# Nanobody variants against MreB

The target was the rod shape-determining protein MreB from Halomonadaceae.

Target sequence: MLTLLQDDVMIDVRVAAEGRDDECEAIVRPATDRQRHDLGRAAVGQAWMAWTPTGSELRTIKFMPPKPLRDRDSRELLKSYRFALRVAETYEVTTLALPLPEQAGLSRPEEVLEGELIHTLLGECGALRHLRHLRLHASGEQEAVRYADRLADHQRRHGQSA

Starting nanobody, numbered sequentially along the chain: QVQLVESGGGLVQAGGSLRLSCAASGAISILNVMTWFRQAPGKEREFVAAVDLNDGGTTYLPSVKGRFTISRDNAKNTVYLQMSSLKPEDTAVYYCGGSTIPGAVFAEQYDYWGQGTQVTVSS

This is the structural model for those sequences.
Amino acid sequence: MLTLLQDDVMIDVRVAAEGRDDECEAIVRPATDRQRHDLGRAAVGQAWMAWTPTGSELRTIKFMPPKPLRDRDSRELLKSYRFALRVAETYEVTTLALPLPEQAGLSRPEEVLEGELIHTLLGECGALRHLRHLRLHASGEQEAVRYADRLADHQRRHGQSA
Amino acid sequence: QVQLVESGGGLVQAGGSLRLSCAASGAISILNVMTWFRQAPGKEREFVAAVDLNDGGTTYLPSVKGRFTISRDNAKNTVYLQMSSLKPEDTAVYYCGGSTIPGAVFAEQYDYWGQGTQVTVSS
């Protein structure tokens, strides 16, 4: 299990279905198929704070990555993740659970796009004044290992420069 | 096709109160949320408070929560921002925004804007 520190943000990867009840202050969830239908293609790439009736305590950020995920949609995928982090910053969230693409219901991205996603997330950390822990939720062990390996590669390349 | 008109801005002493109004007209049934943003000199527009036009749910920027209250008068299609315990750092142009995207918090998610109303809080 890897924990990376990037710009004062601790980042780790966990399998979402593992019975771990560790609660983040907020969670990112993909838009439902109904929401995608109602909001249309103009909302692809966006993120927003979900509004719930009185009595809801879980802070939920919705985002709308492209679905299905196609090669030409890589910008919108990265934008949706970037905007999810910016929504969290706007609401001064300190601990955030963020689904990796397969956990968010997408097909596995191309290998180069998986790398671009990690670089995008790490690149945003310098702008996050409030976030201290970013938990990446994986759909299963295979997704978890792929992204944990990318975080470890980043740490080796940047954490050992001196 | 949607028109938003803000009013109620002005100069107020620190610790004072002010109520902003945003009157909506036109094809307002397409809106899911109305929101107050503010822009201080040299800064980007900042989300302040939103009201969901379907269920009335409200969301606040944490730094204003407890001091500001957003509300809606459905009969007048008007949204209000009641500001209390005002501080010099609340000084900004306040903008009313309308969006078809529920829970939108970024300015680029808003297609409809008022012209803004100045709020100045003196110490």
């Amino acid at each position: 299990m890897l924990t990376l520190l990037q710009d004062d943000v601790m980042i780790d990867v966990r399998v979402a279905a593992e019975g771990r009840d560790d609660e983040c202050e907020a969670i990112v969830r993909p838009a439902t198929d109904r929401q995608r239908h109602d909001l249309g293609r103009a909302a692809v790439g966006q993120a927003w704070m979900a509004w719930t009736p009185t009595g809801s305590e879980l802070r939920t950020i919705k985002f709308m990555p492209p679905k299905p995920l196609r090669d030409r949609d890589s910008r919108e995928l990265l934008k949706s993740y970037r905007f999810a982090l910016r929504v969290a910053e706007t609401y001064e969230v300190t601990t955030l659970a963020l689904p990796l693409p397969e956990q968010a219901g997408l097909s596995r991205p191309e290998e180069v796009l998986e790398g671009e996603l990690i670089h995008t997330l790490l690149g945003e950390c310098g702008a996050l004044r409030h976030l201290r822990h970013l938990r990446l939720h994986a759909s299963g062990e295979q997704e978890a290992v792929r992204y944990a390996d990318r975080l470890a590669d980043h740490q080796r390349r940047h954490g050992q420069s001196a | 096709q949607v028109q938003l008109v803000e009013s109620g801005g002005g100069l107020v002493q620190a610790g004072g109160s002010l109520r902003l109004s945003c009157a909506a007209s036109g094809a307002i049934s397409i809106l899911n949320v109305m929101t107050w943003f503010r822009q201080a000199p040299g800064k980007e527009r900042e989300f302040v408070a939103a009201v969901d036009l379907n269920d009335g749910g409200t969301t606040y920027l944490p730094s204003v929560k407890g001091r500001f209250t957003i509300s809606r008068d459905n009969a007048k299609n008007t949204v209000y921002l009641q500001m209390s315990s005002l501080k010099p750092e609340d000084t900004a142009v306040y903008y009313c925004g309308g969006s078809t995207i529920p829970g939108a918090v970024f300015a680029e998610q808003y297609d409809y804007w008022g012209q803004g109303t100045q709020v100045t809080v003196s110490s």

All structures and outcomes here were computed rather than measured, with each change judged by comparing predicted interfaces.

## The CDR3 loop

The first variant, E108N in the nanobody's CDR3, came out behind the starting design in the prediction. It replaced an acidic side chain with a shorter, neutral one. Neither molecule could be placed on the target with confidence, so there were no reliable contacts to explain the difference.

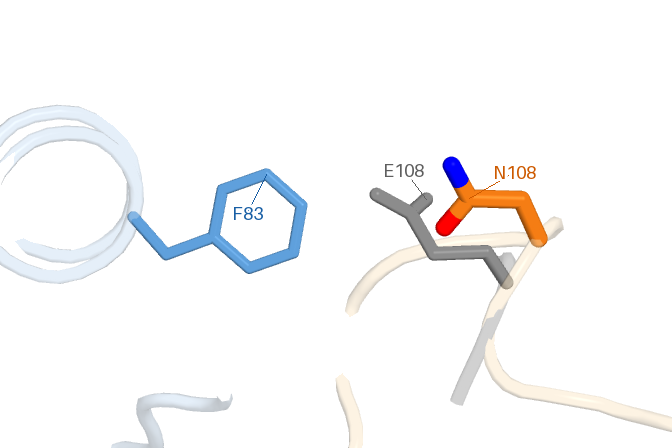
E108N beside the target's F83, with the old side chain in gray, the new one in orange and the target in blue. Throughout, dashed lines are the polar contacts of just the one model drawn; the text follows the consensus of the predictions, so the two can differ.

G103A, in the same loop, was predicted to diminish binding. The binding position remained uncertain. An added methyl group restricts the backbone conformations open to glycine, which may have been the cost, and the starting design stayed as the baseline.

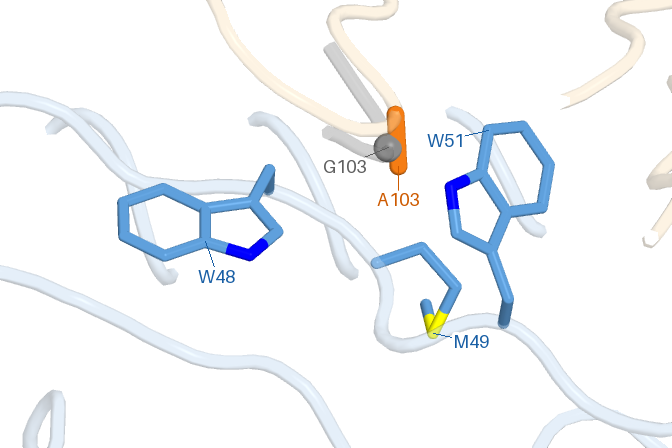
G103A with the target's W48, M49 and W51.

S99G, also in CDR3, was predicted to boost binding by a large margin and became the baseline. The nanobody now adopted a defined position on the target, although G99 itself made no consistent contact with it. The effect was probably indirect: removing the serine side chain may have let the loop take a shape that suited the surface.

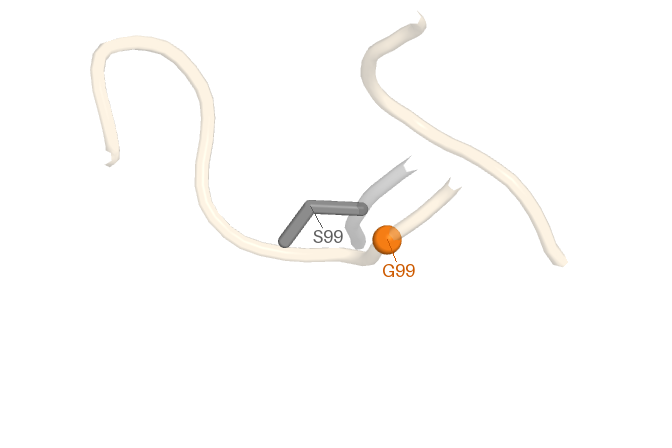
S99G, with no target residue near enough to be drawn.

## CDR2 and the helix bearing F83 and R86

G56A, in the nanobody's CDR2, made no real difference in the prediction and was not kept. Neither glycine nor alanine engaged the target consistently, so the extra methyl group apparently had little to gain or disturb.

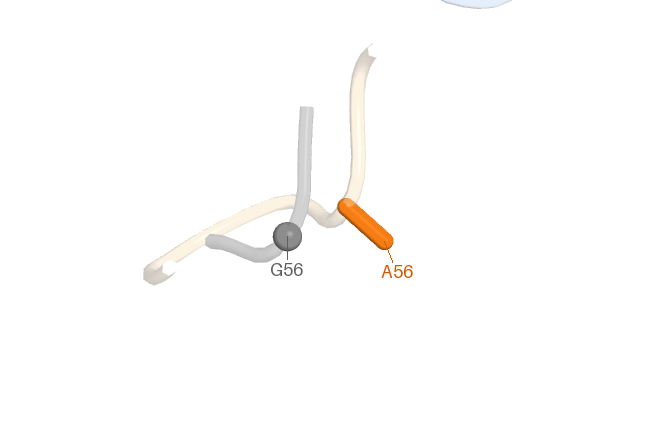
G56A, with no target residue within drawing range.

F106S, in CDR3, was expected neither to help nor to hurt, and the baseline stood. The phenylalanine had lain against F83, R86 and V87 on a target helix, whereas serine only grazed F83 and R86. Meanwhile the nanobody's framework residue F47 gained contact with the target's T90. That may have offset the loss, or the ring may have contributed less than its size suggested.

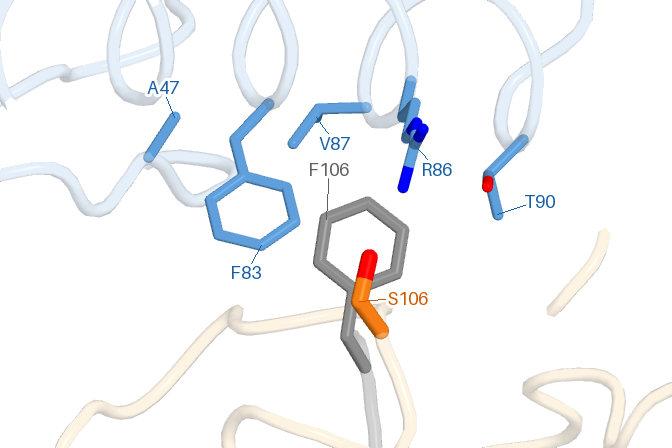
F106S with the target's A47, F83, R86, V87 and T90.

F106L came out ahead in the prediction and joined S99G in the baseline. Leucine kept the contacts with the target's F83, R86 and V87. In addition, the nanobody's E108 formed a salt bridge with R86, and its Q109 settled against F83. A likely reading is that the smaller side chain preserved the packing while letting its neighbors approach the helix.

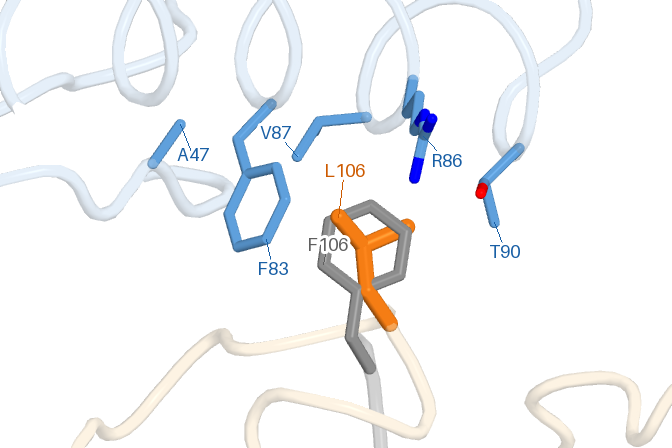
F106L among the target's A47, F83, R86, V87 and T90.

## Around the target's Q46–W51 segment

I101F, in CDR3, was expected to hurt binding and was dropped. Like isoleucine, the ring rested against the target's A43, Q46 and W48. The nanobody's T59 and P102 even gained contacts, with the target's Y91 and L39 respectively. However, the backbone hydrogen bond between the nanobody's G103 and the target's M49 disappeared, suggesting that the bulkier residue had shifted the loop.

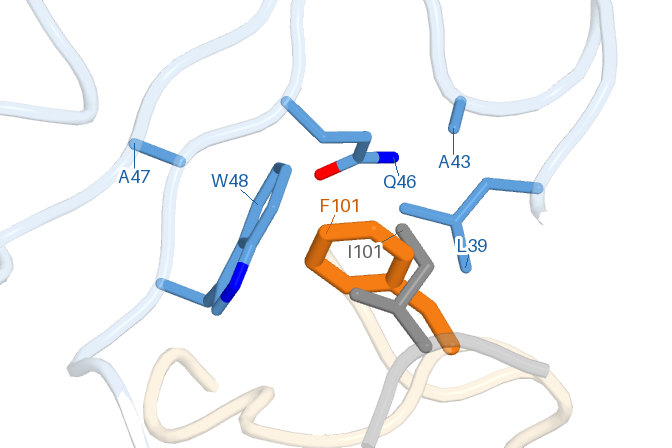
I101F with the target's L39, A43, Q46, A47 and W48.

With T59F in CDR2, binding was predicted to improve, and the change was added to the baseline. Threonine had contacted only the target's W51, while phenylalanine reached both W51 and M49. A larger nonpolar side chain plausibly suited this pairing of an indole ring and a methionine. The gain came even though the nanobody's D52 lost contact with W51 and its L106 with the target's V87.

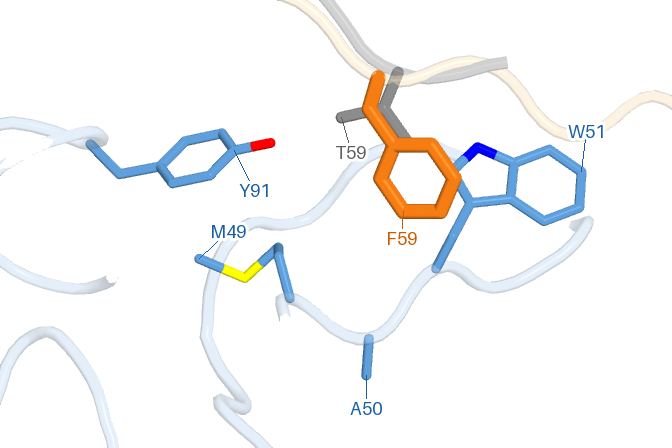
T59F beside the target's M49, A50, W51 and Y91.

T100V, in CDR3, came out level in the prediction and was not carried forward. Valine has nearly the shape of threonine without the hydroxyl, and both merely brushed the target's L39. The nanobody's F47 lost its contact with the target's T90, at no apparent cost.

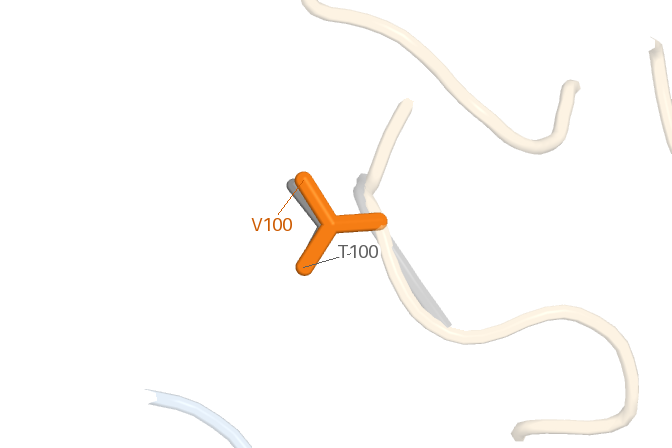
T100V, with no target residue close enough to appear.

I101L was predicted to diminish binding, so isoleucine stayed. Leucine retained the target's Q46 and W48 but exchanged A43 for L39. Because the two side chains are isomers and similarly hydrophobic, the result pointed to shape. Isoleucine, branched close to the backbone, probably fitted this spot between helix and strand better than either leucine or phenylalanine.

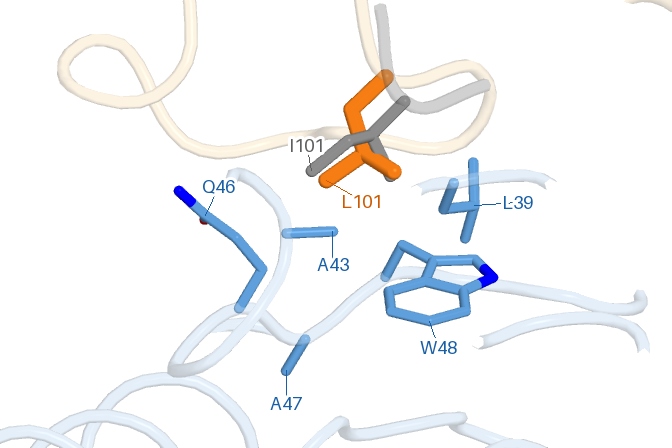
I101L among the target's L39, A43, Q46, A47 and W48.

T58I, in CDR2, left predicted binding essentially unchanged and was not adopted. The backbone of T58 had made a hydrogen bond to the target's W51, whereas I58 made only glancing contact with that residue. The bond therefore seemed dispensable in this setting.

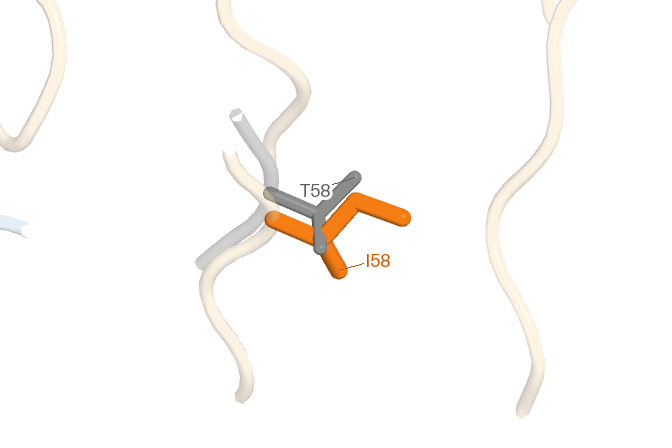
T58I, with no target residue near enough to be shown.

## CDR3 along the helix and strand

L106R came out behind in the prediction and was discarded. Leucine had lain against the target's F83 and R86, but arginine kept only F83. The nanobody's E108 lost both its contact with F83 and its salt bridge to R86, and framework F47 came away from the target's T90. A long, positive side chain beside R86 probably repelled it and unsettled the neighboring interactions.

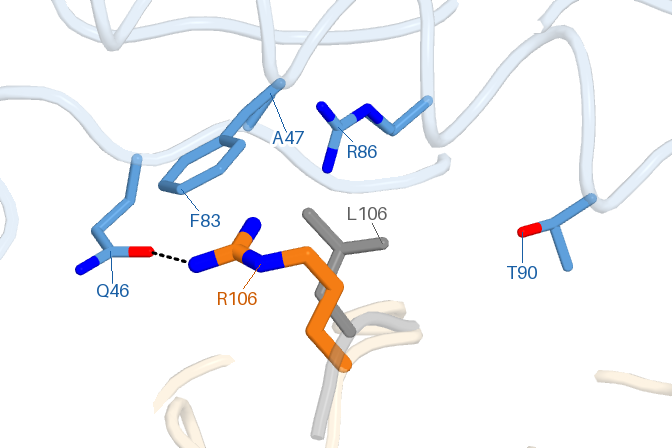
L106R with the target's Q46, A47, F83, R86 and T90.

E108D was expected to hurt binding, and glutamate was retained. E108 had rested against the target's F83 while pairing with R86. Aspartate has the same charge but is one methylene shorter, and it made no salt bridge and only skimmed F83. Reach appeared to be the problem, which would also fit the earlier result with the similarly short asparagine.

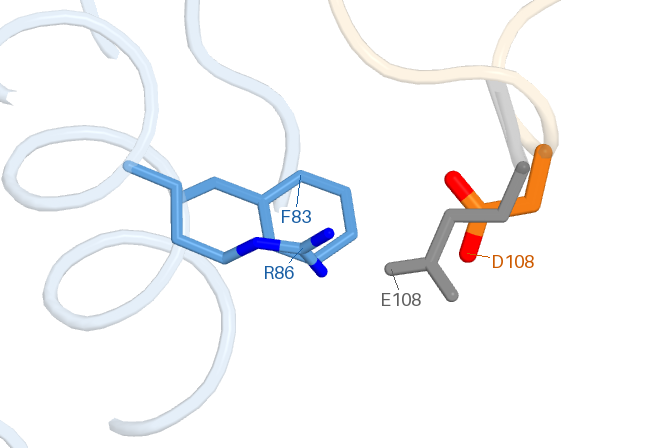
E108D next to the target's F83 and R86.

For L106D, the prediction was a draw, leaving leucine in the baseline. Aspartate stayed against the target's F83 and formed its own salt bridge with R86. Elsewhere, the nanobody's F47 and V105 lost their respective contacts with the target's T90 and Y91, so gain and loss may have cancelled. Position 106 thus tolerated a negative charge better than a positive one, as might be expected beside an arginine.

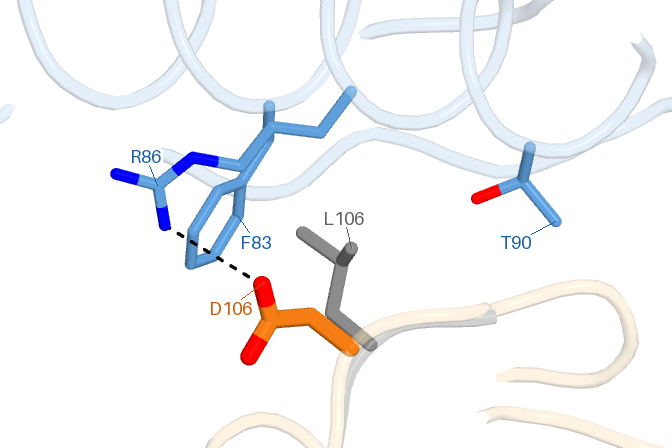
L106D with the target's F83, R86 and T90.

G103R was predicted to diminish binding and was not kept. Arginine lay against the target's W48 and M49, but the backbone-to-backbone hydrogen bond that glycine had made with M49 was gone. The nanobody's P102 and L106 picked up the target's L39 and V87, while its F59 lost M49 and its E108 lost F83. Taken with G103A, this suggested that the loop needed glycine's small size or flexibility to lie close to the strand.

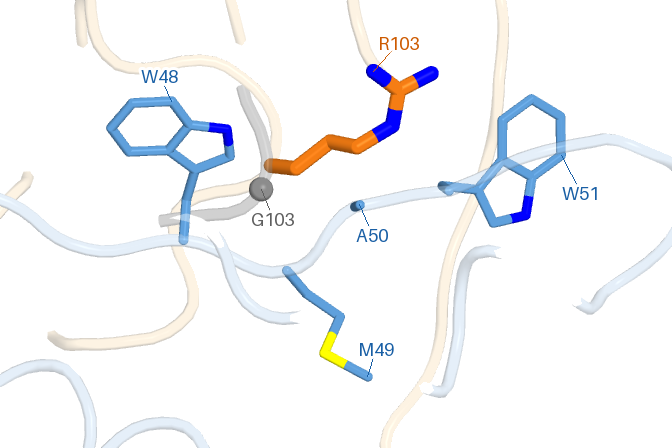
G103R beside the target's W48, M49, A50 and W51.

I101F, tried again now that the baseline carried T59F, came out far behind in the prediction and was dropped. The ring kept the target's A43, Q46 and W48 and added L39, and the nanobody's L106 regained the target's V87. These contacts did not explain so large a decline, though the result agreed with a preference for isoleucine's shape.

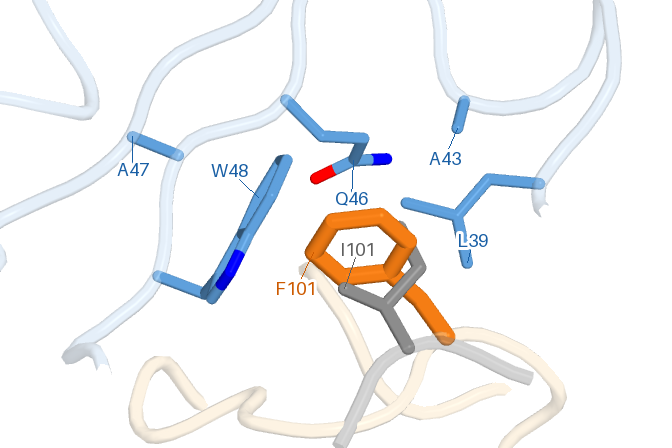
I101F, in the presence of T59F, with the target's L39, A43, Q46, A47 and W48.

E108I was expected to have little effect on binding, and the baseline stood. Isoleucine could not form the salt bridge with the target's R86, but it still rested against F83. Since aspartate had lost the bridge and most of that packing and had fared worse, contact with F83 may have mattered more than charge.

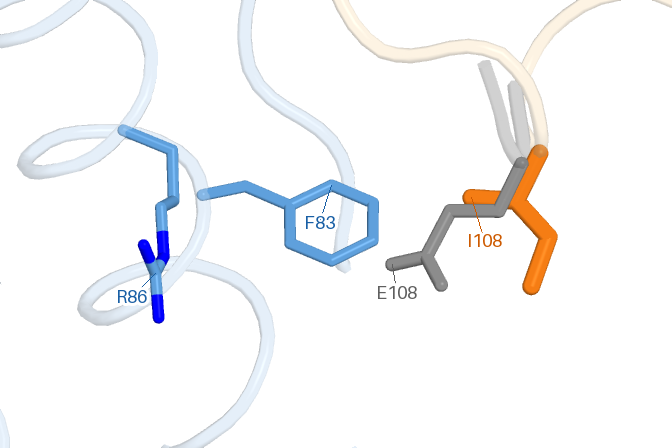
E108I beside the target's F83 and R86.

## CDR2 between W51 and Y91

F59L finished about even with the baseline in the prediction and was not adopted. Leucine kept the target's M49 but traded W51 for Y91. The backbone of the nanobody's Y60 gained a hydrogen bond to Y91, its L106 reached the target's V87, and its P62 lost the target's E92. A sizeable hydrophobic side chain seemed sufficient at position 59, whether aromatic or not.

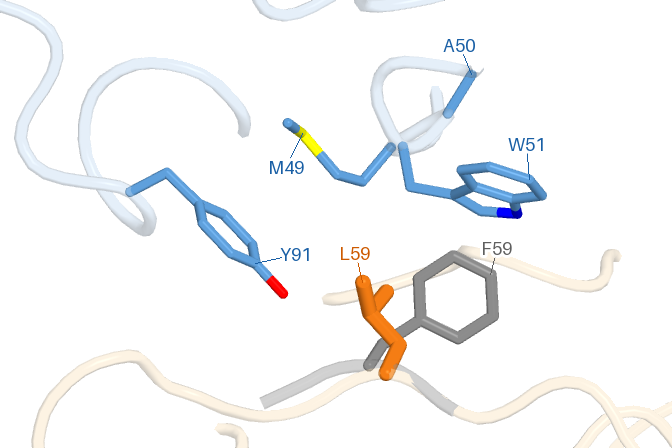
F59L with the target's M49, A50, W51 and Y91.

## The interface as a whole

The best design carried S99G, F106L and T59F. It came out far ahead of the starting nanobody in the prediction, and its interface was modelled with confidence.

Final sequence: QVQLVESGGGLVQAGGSLRLSCAASGAISILNVMTWFRQAPGKEREFVAAVDLNDGGTFYLPSVKGRFTISRDNAKNTVYLQMSSLKPEDTAVYYCGGGTIPGAVLAEQYDYWGQGTQVTVSS

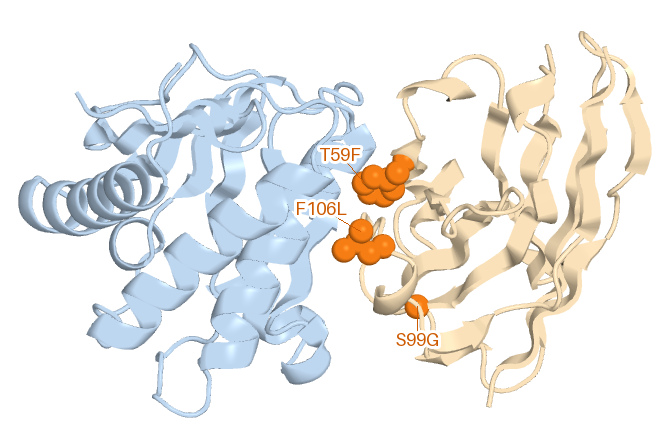
The final complex, with the target in pale blue, the nanobody in pale orange and the side chains that differ from the start as orange spheres.

CDR3 carried most of the modelled interface. On one side, its I101 lay against the target's A43, Q46 and W48, and G103 paired with the backbone of M49. On the other, V105 covered the target's V87, T90 and Y91, while L106 and E108 met F83 and R86. The nanobody's Q109 linked the two regions, resting against F83 and hydrogen bonding to the target's Q46 and the backbone of A47. In CDR2, F59 covered the target's M49 and W51, and the backbone of T58 bonded to W51. Framework F47 touched the target's T90, and P62 touched Y91 and E92. The nanobody's F47, P62, V105 and Q109 were never varied, so their preferences remained untested.

For a binder to this target, the predictions favored glycine at 99 and 103, isoleucine at 101, and phenylalanine or leucine at 59. They favored leucine at 106, with aspartate about as good, and a side chain at 108 able to rest against the target's F83, either glutamate or isoleucine. Positions 56, 58 and 100 were indifferent to the changes tried. The predictions argued against adding a side chain at 103, placing leucine or phenylalanine at 101, using a short polar residue at 108, or setting a positive charge at 106 beside the target's R86.